The starting design is an antibody Fv modelled against Enhancer of rudimentary homolog from the mojavensis species complex, where it sits on a mostly helical surface. Residues are numbered sequentially along each chain.

Target sequence: MPHIIVLLQSTHHWASRTYLEYESIDDCMDALCRIFEGFMRLKNLYVDNKNYLLELFNFLDTLEDISCVVMQGDSNMYTPHNKLWIKEQLFLRLDRLDCDGMGY

Starting design: VH: QVQLQQSGPGLVKPSQTLSLTCGISGDSITSDDITWNWLRQSPSRGLEWLGRTYYDGGWYNDYAVSMKSRITINPDTSRNQFSLQLNSVTPEDTAVYYCARGSLGSNAGVLWAFDVWGRGTLVTVSS VL: QSVLTQPPSASGTPGQRVTISCSGSSSNSGGRAINWYQQVPGKPPKLLIYYSSSRPSGVSDRFSGSKSGTSASLAISGLQSEDEADYYCEAFDGSQSSSVFGGGTKLTVL

The predicted pose of the binder on its target:
Amino acid sequence: MPHIIVLLQSTHHWASRTYLEYESIDDCMDALCRIFEGFMRLKNLYVDNKNYLLELFNFLDTLEDISCVVMQGDSNMYTPHNKLWIKEQLFLRLDRLDCDGMGY
Amino acid sequence: QVQLQQSGPGLVKPSQTLSLTCGISGDSITSDDITWNWLRQSPSRGLEWLGRTYYDGGWYNDYAVSMKSRITINPDTSRNQFSLQLNSVTPEDTAVYYCARGSLGSNAGVLWAFDVWGRGTLVTVSS
Amino acid sequence: QSVLTQPPSASGTPGQRVTISCSGSSSNSGGRAINWYQQVPGKPPKLLIYYSSSRPSGVSDRFSGSKSGTSASLAISGLQSEDEADYYCEAFDGSQSSSVFGGGTKLTVL
């Protein structure tokens, strides 16, 4: 069973609703970064390293909706989380990667 | 220029409820990527985060684990303010209480920080 | 789970460079982005440094921050008498959606 399920709607059309499943919060946050970077490449845009997090957040804000559900321990029950929670987890993930020696 | 105006009584008897209010000017309580926080400061405990409220398609609260059984933070959109209620107070709750705006990554140039603070309200819990 | 440890005091003379450390007690999450606040007696805290090394608009470039591993430092160059204050570090704990503060450092300007 997936640990986290992201629910997103990319445009105003209800048919643009989809979901993504991941085995960990870290995998999910890494995948959201890859989706953002892929979107920027399709637009022939370069993401400035100094503004990466702000541009990632702006990308998330272009979606009509994004939320997720996260498994509670080893149960079959899931806790819902909103876009702000996702932004917090992205911030923390990127900060950990930066602090683990990427700044040297 | 965002400003926070605190109000509420400075003296509360043990076992009663501490109630404070924080008014917001220069910003909206429903602003994106903003959280509205209560903190306190005492000589014995230093600075402690108590909890927050914020709007993200609906209202959400997060509370410090140590406070969850006694604390309530409520937004009031019509008055552009938010409140703190802390039940069953003891002398250990004597502190200066602050409200603060938390910025979570925005065009405001501050990320993941308490960038605006109220002036503080000394609340003494004494019989 | 997280405790931020600061020295309880620091001192310097005008013009000197002073550093204040902030270290985490947990190694399982790696380092965290650290914010720094200045509190002049009788006033609320004021944001000095966010995201470990960034300065808000209006904060003097005499203040700088750095981070290495689970430890962060605030540096104050060209020390002035008005820098006499308490300094706090702070980090967000994503596991509890909460903020944790260090115990504070009282800076005395001799």

The VH CDR-H3 loop lies against a hydrophobic patch formed by target Leu53, Phe57 and Phe91. CDR-H2 meets target Asn82, Lys83 and Leu84, while VL covers the helix around target Phe91, Leu92 and Asp95. Salt bridges join VH Asp33 to target Lys87, VH Arg52 to target Glu88, and VL Lys67 to target Asp95.

All structures and binding outcomes here are computational predictions, and none has been measured. Each variant is built on and compared with the parent, meaning the best design up to that point.

The first substitution is VH Trp112→Gln, in CDR-H3, where the tryptophan packs against target Phe57, Lys87, Glu88 and Phe91. It is predicted to destabilize the complex severely and is dropped. The variant cannot be placed on the target with confidence. A flexible, polar glutamine is probably a poor replacement for a ring that lies against aromatic side chains and the hydrocarbon parts of charged ones.

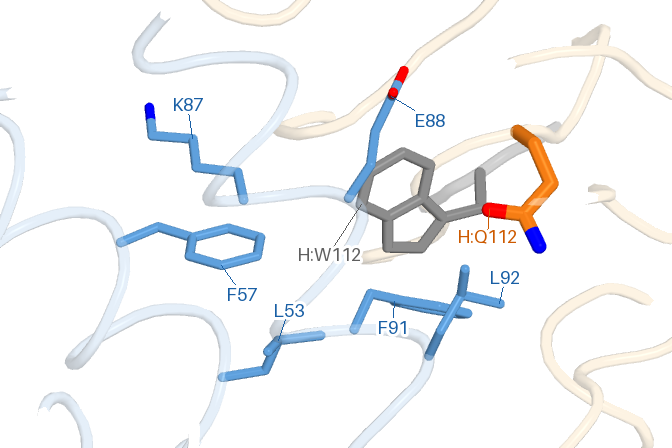
VH Trp112→Gln near target Phe57, Lys87, Glu88 and Phe91, with the old side chain gray, the new one orange and target residues blue. Dashes in these pictures mark polar contacts in a single prediction; a bond that most other predictions lack is treated as absent in the text.

VH Trp112→Phe replaces the same indole with a smaller aromatic ring. Predicted binding is stronger, and this variant becomes the parent. The phenylalanine keeps target Glu88 and Phe91 but gives up Phe57 and Lys87. Nearby, VH Val110 takes over from VH Leu111 in packing against target Leu53 and Phe91. Taken with the glutamine result, this suggests that the site favors an aromatic ring, and that a compact one may let the loop settle better.

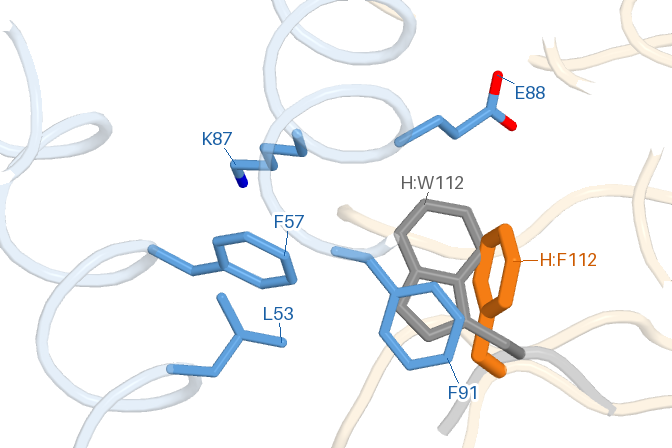
VH Trp112→Phe with target Leu53, Phe57, Lys87, Glu88 and Phe91.

The next variant combines VH Asp56→Tyr, Asn107→His and Gly109→Glu with VL Gly94→Gln. In the parent, VH Asp56 packs against target Asn82 and hydrogen-bonds to the backbone of target Lys83 and Leu84. VH Asn107 grazes target Leu54, VH Gly109 has no lasting contact, and the VL Gly94 backbone hydrogen-bonds to target Gln89. The combination is far inferior by the score and is discarded. No reliable binding pose emerges. Losing the aspartate, a good acceptor for backbone amides, is a plausible cause, but so is adding bulk at either glycine.

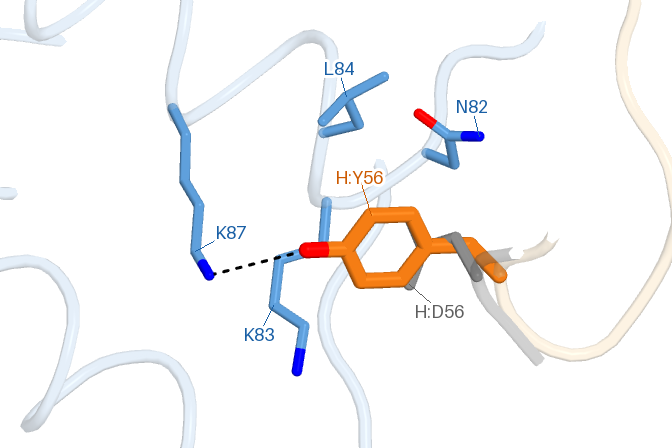
VH Asp56→Tyr with target Asn82, Lys83, Leu84 and Lys87.

VL Phe92→Ile alters a CDR-L3 ring that rests on target Glu88 and Leu92. The change is predicted to impair binding greatly, so the phenylalanine stays. Isoleucine only brushes target Phe91 and Leu92. Although still hydrophobic, the shorter, branched side chain apparently cannot fill the space that the flat ring occupies.

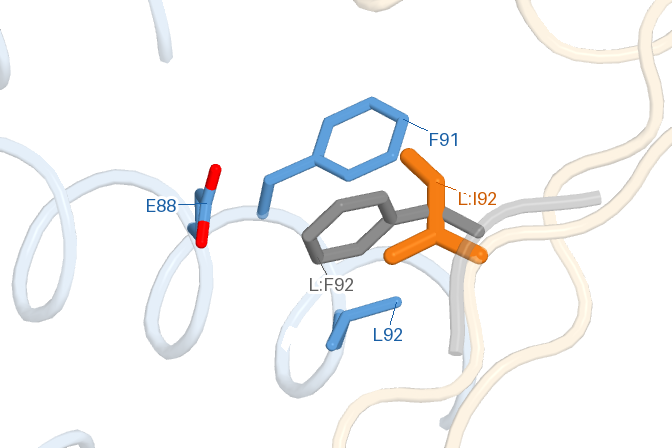
VL Phe92→Ile with target Glu88, Phe91 and Leu92.

In CDR-H1, VH Thr35→Arg puts a long, charged side chain where threonine makes only glancing contact with target Leu84. Predicted binding is much weaker, and the parent is kept. The variant has no dependable placement on the target. Target Glu88 is nearby but already pairs with VH Arg52, and a second arginine may crowd the area. A residue with little contact does not necessarily have room to grow.

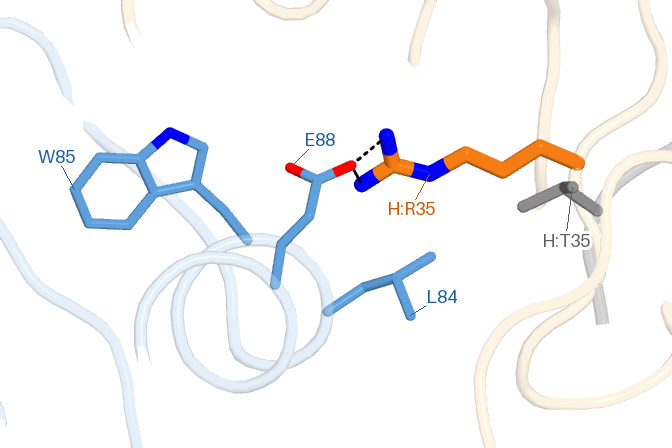
VH Thr35→Arg with target Leu84, Trp85 and Glu88.

VH Asp33→Glu lengthens a CDR-H1 acid that packs and forms a salt bridge with target Lys87, while lying close to the like-charged target Asp61. This is predicted to destabilize the complex markedly and is not retained. Glutamate keeps the same contacts, but its surroundings shift. VH Asp32 now also approaches target Asp61, VH Leu111 replaces Val110 on target Leu53 and Phe91, and VL Tyr51 loses target Asp95. Added repulsion and disturbed packing may explain the cost of one extra methylene.

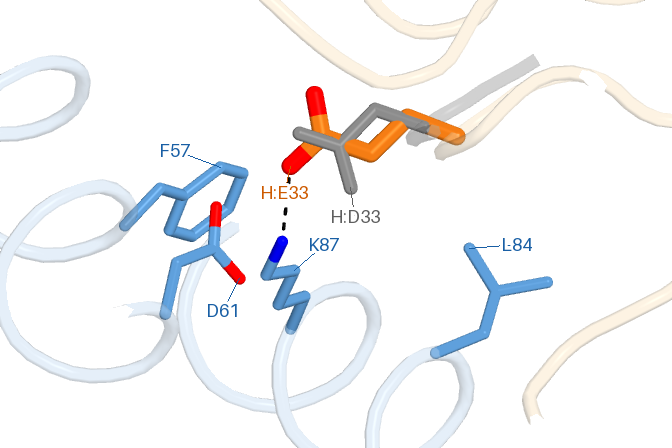
VH Asp33→Glu with target Phe57, Asp61, Leu84 and Lys87.

Another variant carries VH Tyr54→Phe, Asp56→His, Tyr60→Asp and Val110→Ile. The first three original residues, all in CDR-H2, pack around target Asn82. VH Tyr54 also hydrogen-bonds to it and contacts target Leu84, VH Asp56 binds the neighboring backbone, and VH Val110 lies on target Leu53 and Phe91. By the score, the variant is far inferior and is set aside. Its position on the target is uncertain. Removing a hydroxyl, a carboxylate and a ring together probably undoes the CDR-H2 network, though no single substitution can be blamed.

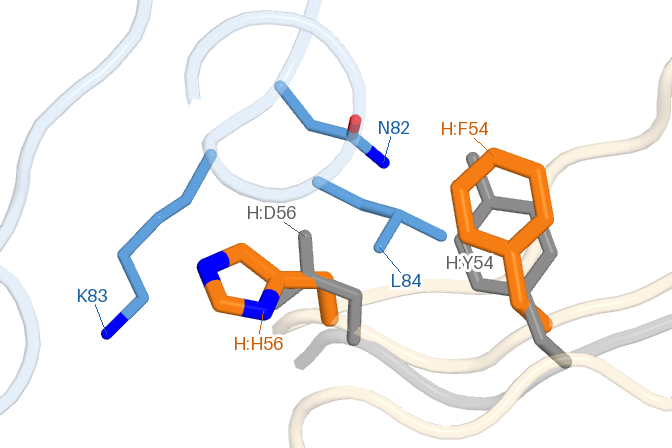
VH Asp56→His and Tyr54→Phe with target Asn82, Lys83 and Leu84.

VL Ser97→Asn modifies a CDR-L3 residue that lightly touches target Trp85 and Glu88. Predicted binding is much weaker, so serine is retained. Asparagine skims target Trp85 and Gln89, and VL Tyr51 loses its packing against target Asp95. These small differences do not account for so large a drop.

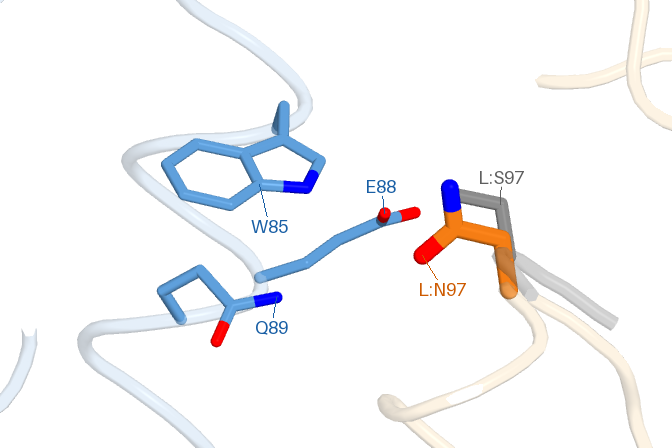
VL Ser97→Asn with target Trp85, Glu88 and Gln89.

VH Tyr60→Leu, Gly109→Val and Val110→Tyr are tried together with VL Phe92→Trp. Beforehand, VH Tyr60 packs against target Asn82, and VH Gly109 has no persistent partner. VH Val110 contacts target Leu53 and Phe91, and VL Phe92 contacts target Glu88 and Leu92. The set is predicted to impair binding severely and is rejected. Modelling finds no convincing pose. Three of the substitutions add bulk in or beside packed regions, so crowding is plausible, although the lost tyrosine ring could also matter.

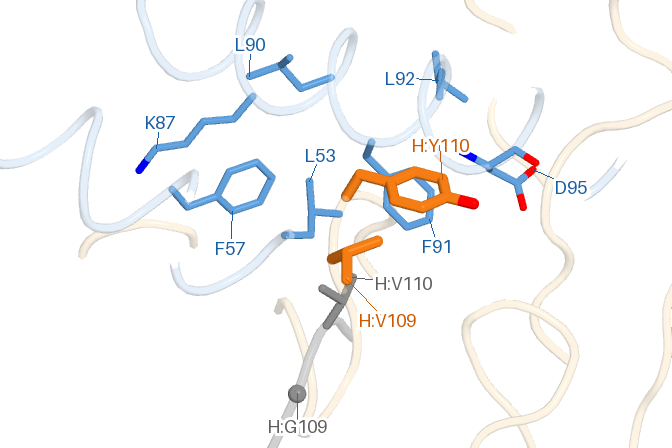
VH Val110→Tyr and Gly109→Val, laid onto the parent's pose, with target residues including Leu53, Phe57 and Phe91.

VH Ala108→Glu adds a charge at a CDR-H3 position with no regular target contact. It is predicted to stabilize the complex and is carried forward in the new parent. The glutamate also stays clear of the target, while VH Leu104 loses its packing on target Lys87 and VH Val110 loses target Leu53 and Phe91. The contacts do not explain the gain, which may come indirectly from the loop's conformation.

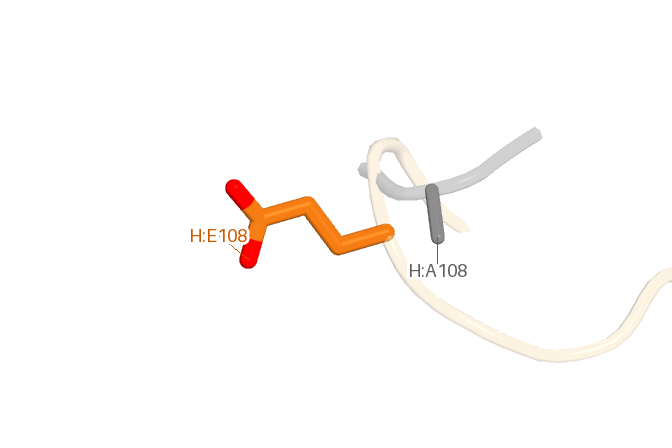
VH Ala108→Glu, with no target residue close enough to be drawn.

VH Tyr54→Leu replaces the CDR-H2 tyrosine that hydrogen-bonds to target Asn82 and packs against both it and target Leu84. Predicted binding is far weaker, and the tyrosine stays. The variant finds no well-defined position on the target. Leucine has neither the ring nor the hydroxyl, and either loss could be responsible. The earlier phenylalanine at this position came with other substitutions, so it cannot settle which matters more.

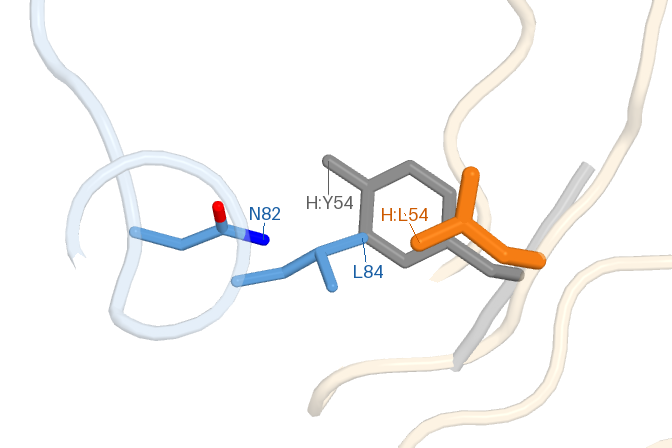
VH Tyr54→Leu with target Asn82 and Leu84.

The following variant joins VH Gly105→Val and Leu111→Ile in CDR-H3 with VL Gly30→Ser and Gly31→Ser in CDR-L1. In the parent, VH Gly105 makes no consistent contact and VH Leu111 packs against target Phe91. VL Gly30 grazes target Arg96, and VL Gly31 grazes target Leu92 and Asp95. Together they are predicted to improve binding greatly, and all four pass into the new parent.

VH Val105 now packs against target Leu54 and Phe57. VH Leu104 moves from target Leu84 to Phe57 and Lys87, and VH Val110 regains target Leu53. VH Ile111 has no sustained contact, and both VL serines touch the target only lightly. Fuller coverage of the hydrophobic patch is the likeliest explanation, but the individual contributions are not separated.

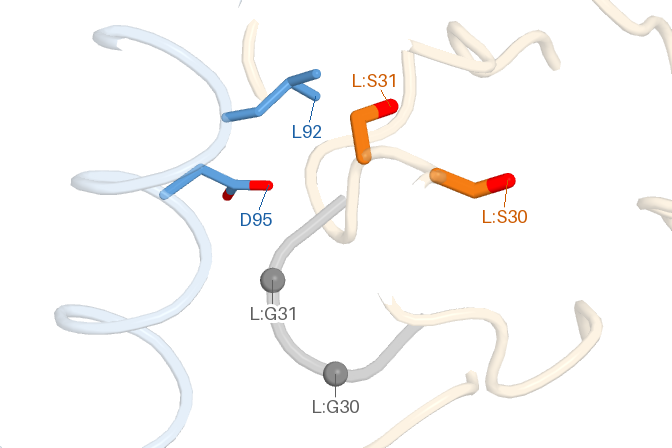
VL Gly31→Ser and Gly30→Ser with target Leu92 and Asp95, the old binder laid onto the new pose.

VH Val105→Gly and VL Ser30→Gly reverse two of those substitutions, and come with VH Val110→Ile and VL Ser97→Asn. In the parent, both valines pack against target Leu54 and Phe57, with VH Val110 also reaching target Leu53 and Phe91. VL Ser30 brushes target Leu92, and VL Ser97 brushes target Trp85 and Glu88. This variant is far inferior by the score and is not kept.

Neither glycine holds a contact, VH Ile110 misses target Leu54, and VL Asn28 loses a backbone hydrogen bond to target Arg96. New hydrogen bonds from VL Asn97 to target Trp85 and from VL Ser31 to target Asp95 do not compensate. The result fits a role for VH Val105 without proving it, since VL Ser97→Asn was already unfavorable alone.

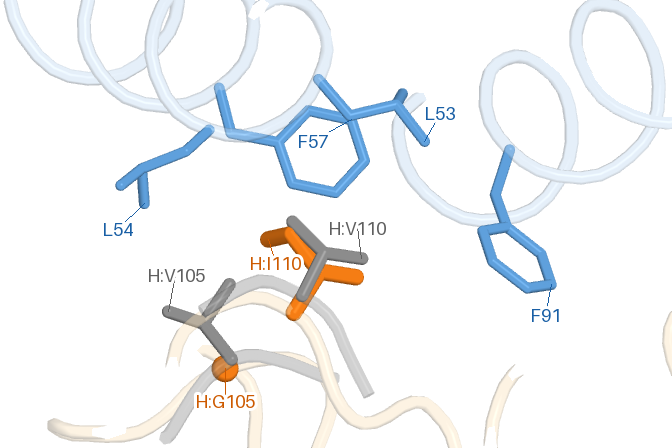
VH Val110→Ile and Val105→Gly with target Leu53, Leu54, Phe57 and Phe91.

VL Tyr51→Val shrinks a CDR-L2 residue that packs against target Phe91 and Asp95. Predicted binding is essentially unchanged, and the parent keeps its tyrosine. Valine still contacts target Phe91 but not Asp95, which suggests that a modest hydrophobic contact is enough here.

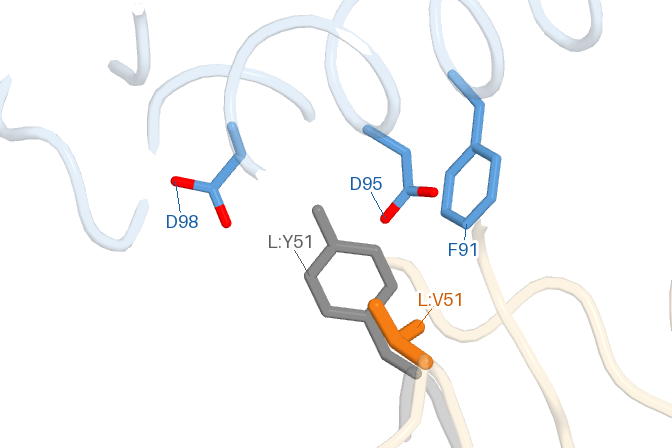
VL Tyr51→Val with target Phe91, Asp95 and Asp98.

The best design overall carries VH Gly105→Val, Ala108→Glu, Leu111→Ile and Trp112→Phe, along with VL Gly30→Ser and Gly31→Ser. Its interface is modelled with confidence, and its predicted binding is much stronger than that of the starting design.

Final design: VH: QVQLQQSGPGLVKPSQTLSLTCGISGDSITSDDITWNWLRQSPSRGLEWLGRTYYDGGWYNDYAVSMKSRITINPDTSRNQFSLQLNSVTPEDTAVYYCARGSLVSNEGVIFAFDVWGRGTLVTVSS VL: QSVLTQPPSASGTPGQRVTISCSGSSSNSSSRAINWYQQVPGKPPKLLIYYSSSRPSGVSDRFSGSKSGTSASLAISGLQSEDEADYYCEAFDGSQSSSVFGGGTKLTVL

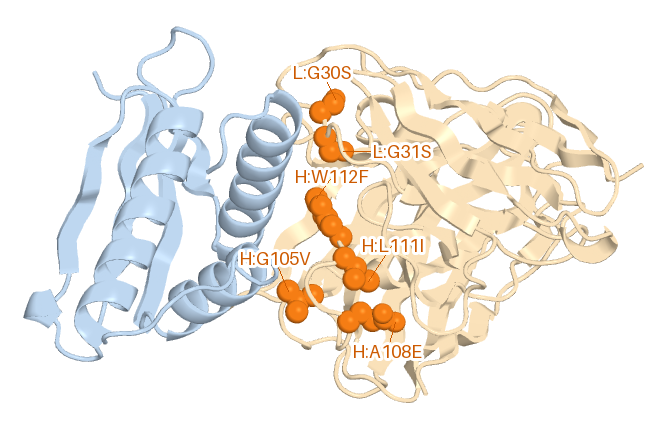
The whole final complex, with the target pale blue, the binder pale orange and side chains that differ from the start as orange spheres.

Against this target, the predictions favor compact hydrophobic side chains over target Leu53, Leu54, Phe57 and Phe91, supplied here by VH Leu104, Val105 and Val110. Beside target Glu88, they favor phenylalanine at both VH 112 and VL 92. The polar region around target Asn82 is best served by keeping VH Tyr54, with VH Asp56 and Tyr60 as likely supports, although those two were only changed in combinations. Target Lys87 pairs better with aspartate than with glutamate at VH 33. The final model also retains the salt bridges from VH Arg52 to target Glu88 and from VL Lys67 to target Asp95, and has one from VL Arg32 to target Asp100, none of them tested directly.

Away from direct contact, glutamate is favored over alanine at VH 108, and at the interface VL 51 tolerates a smaller hydrophobic residue. The predictions argue against removing the rings at VH 54, VH 112 or VL 92, and against enlarging VH Thr35 to arginine or VL Ser97 to asparagine, however lightly those residues touch the target.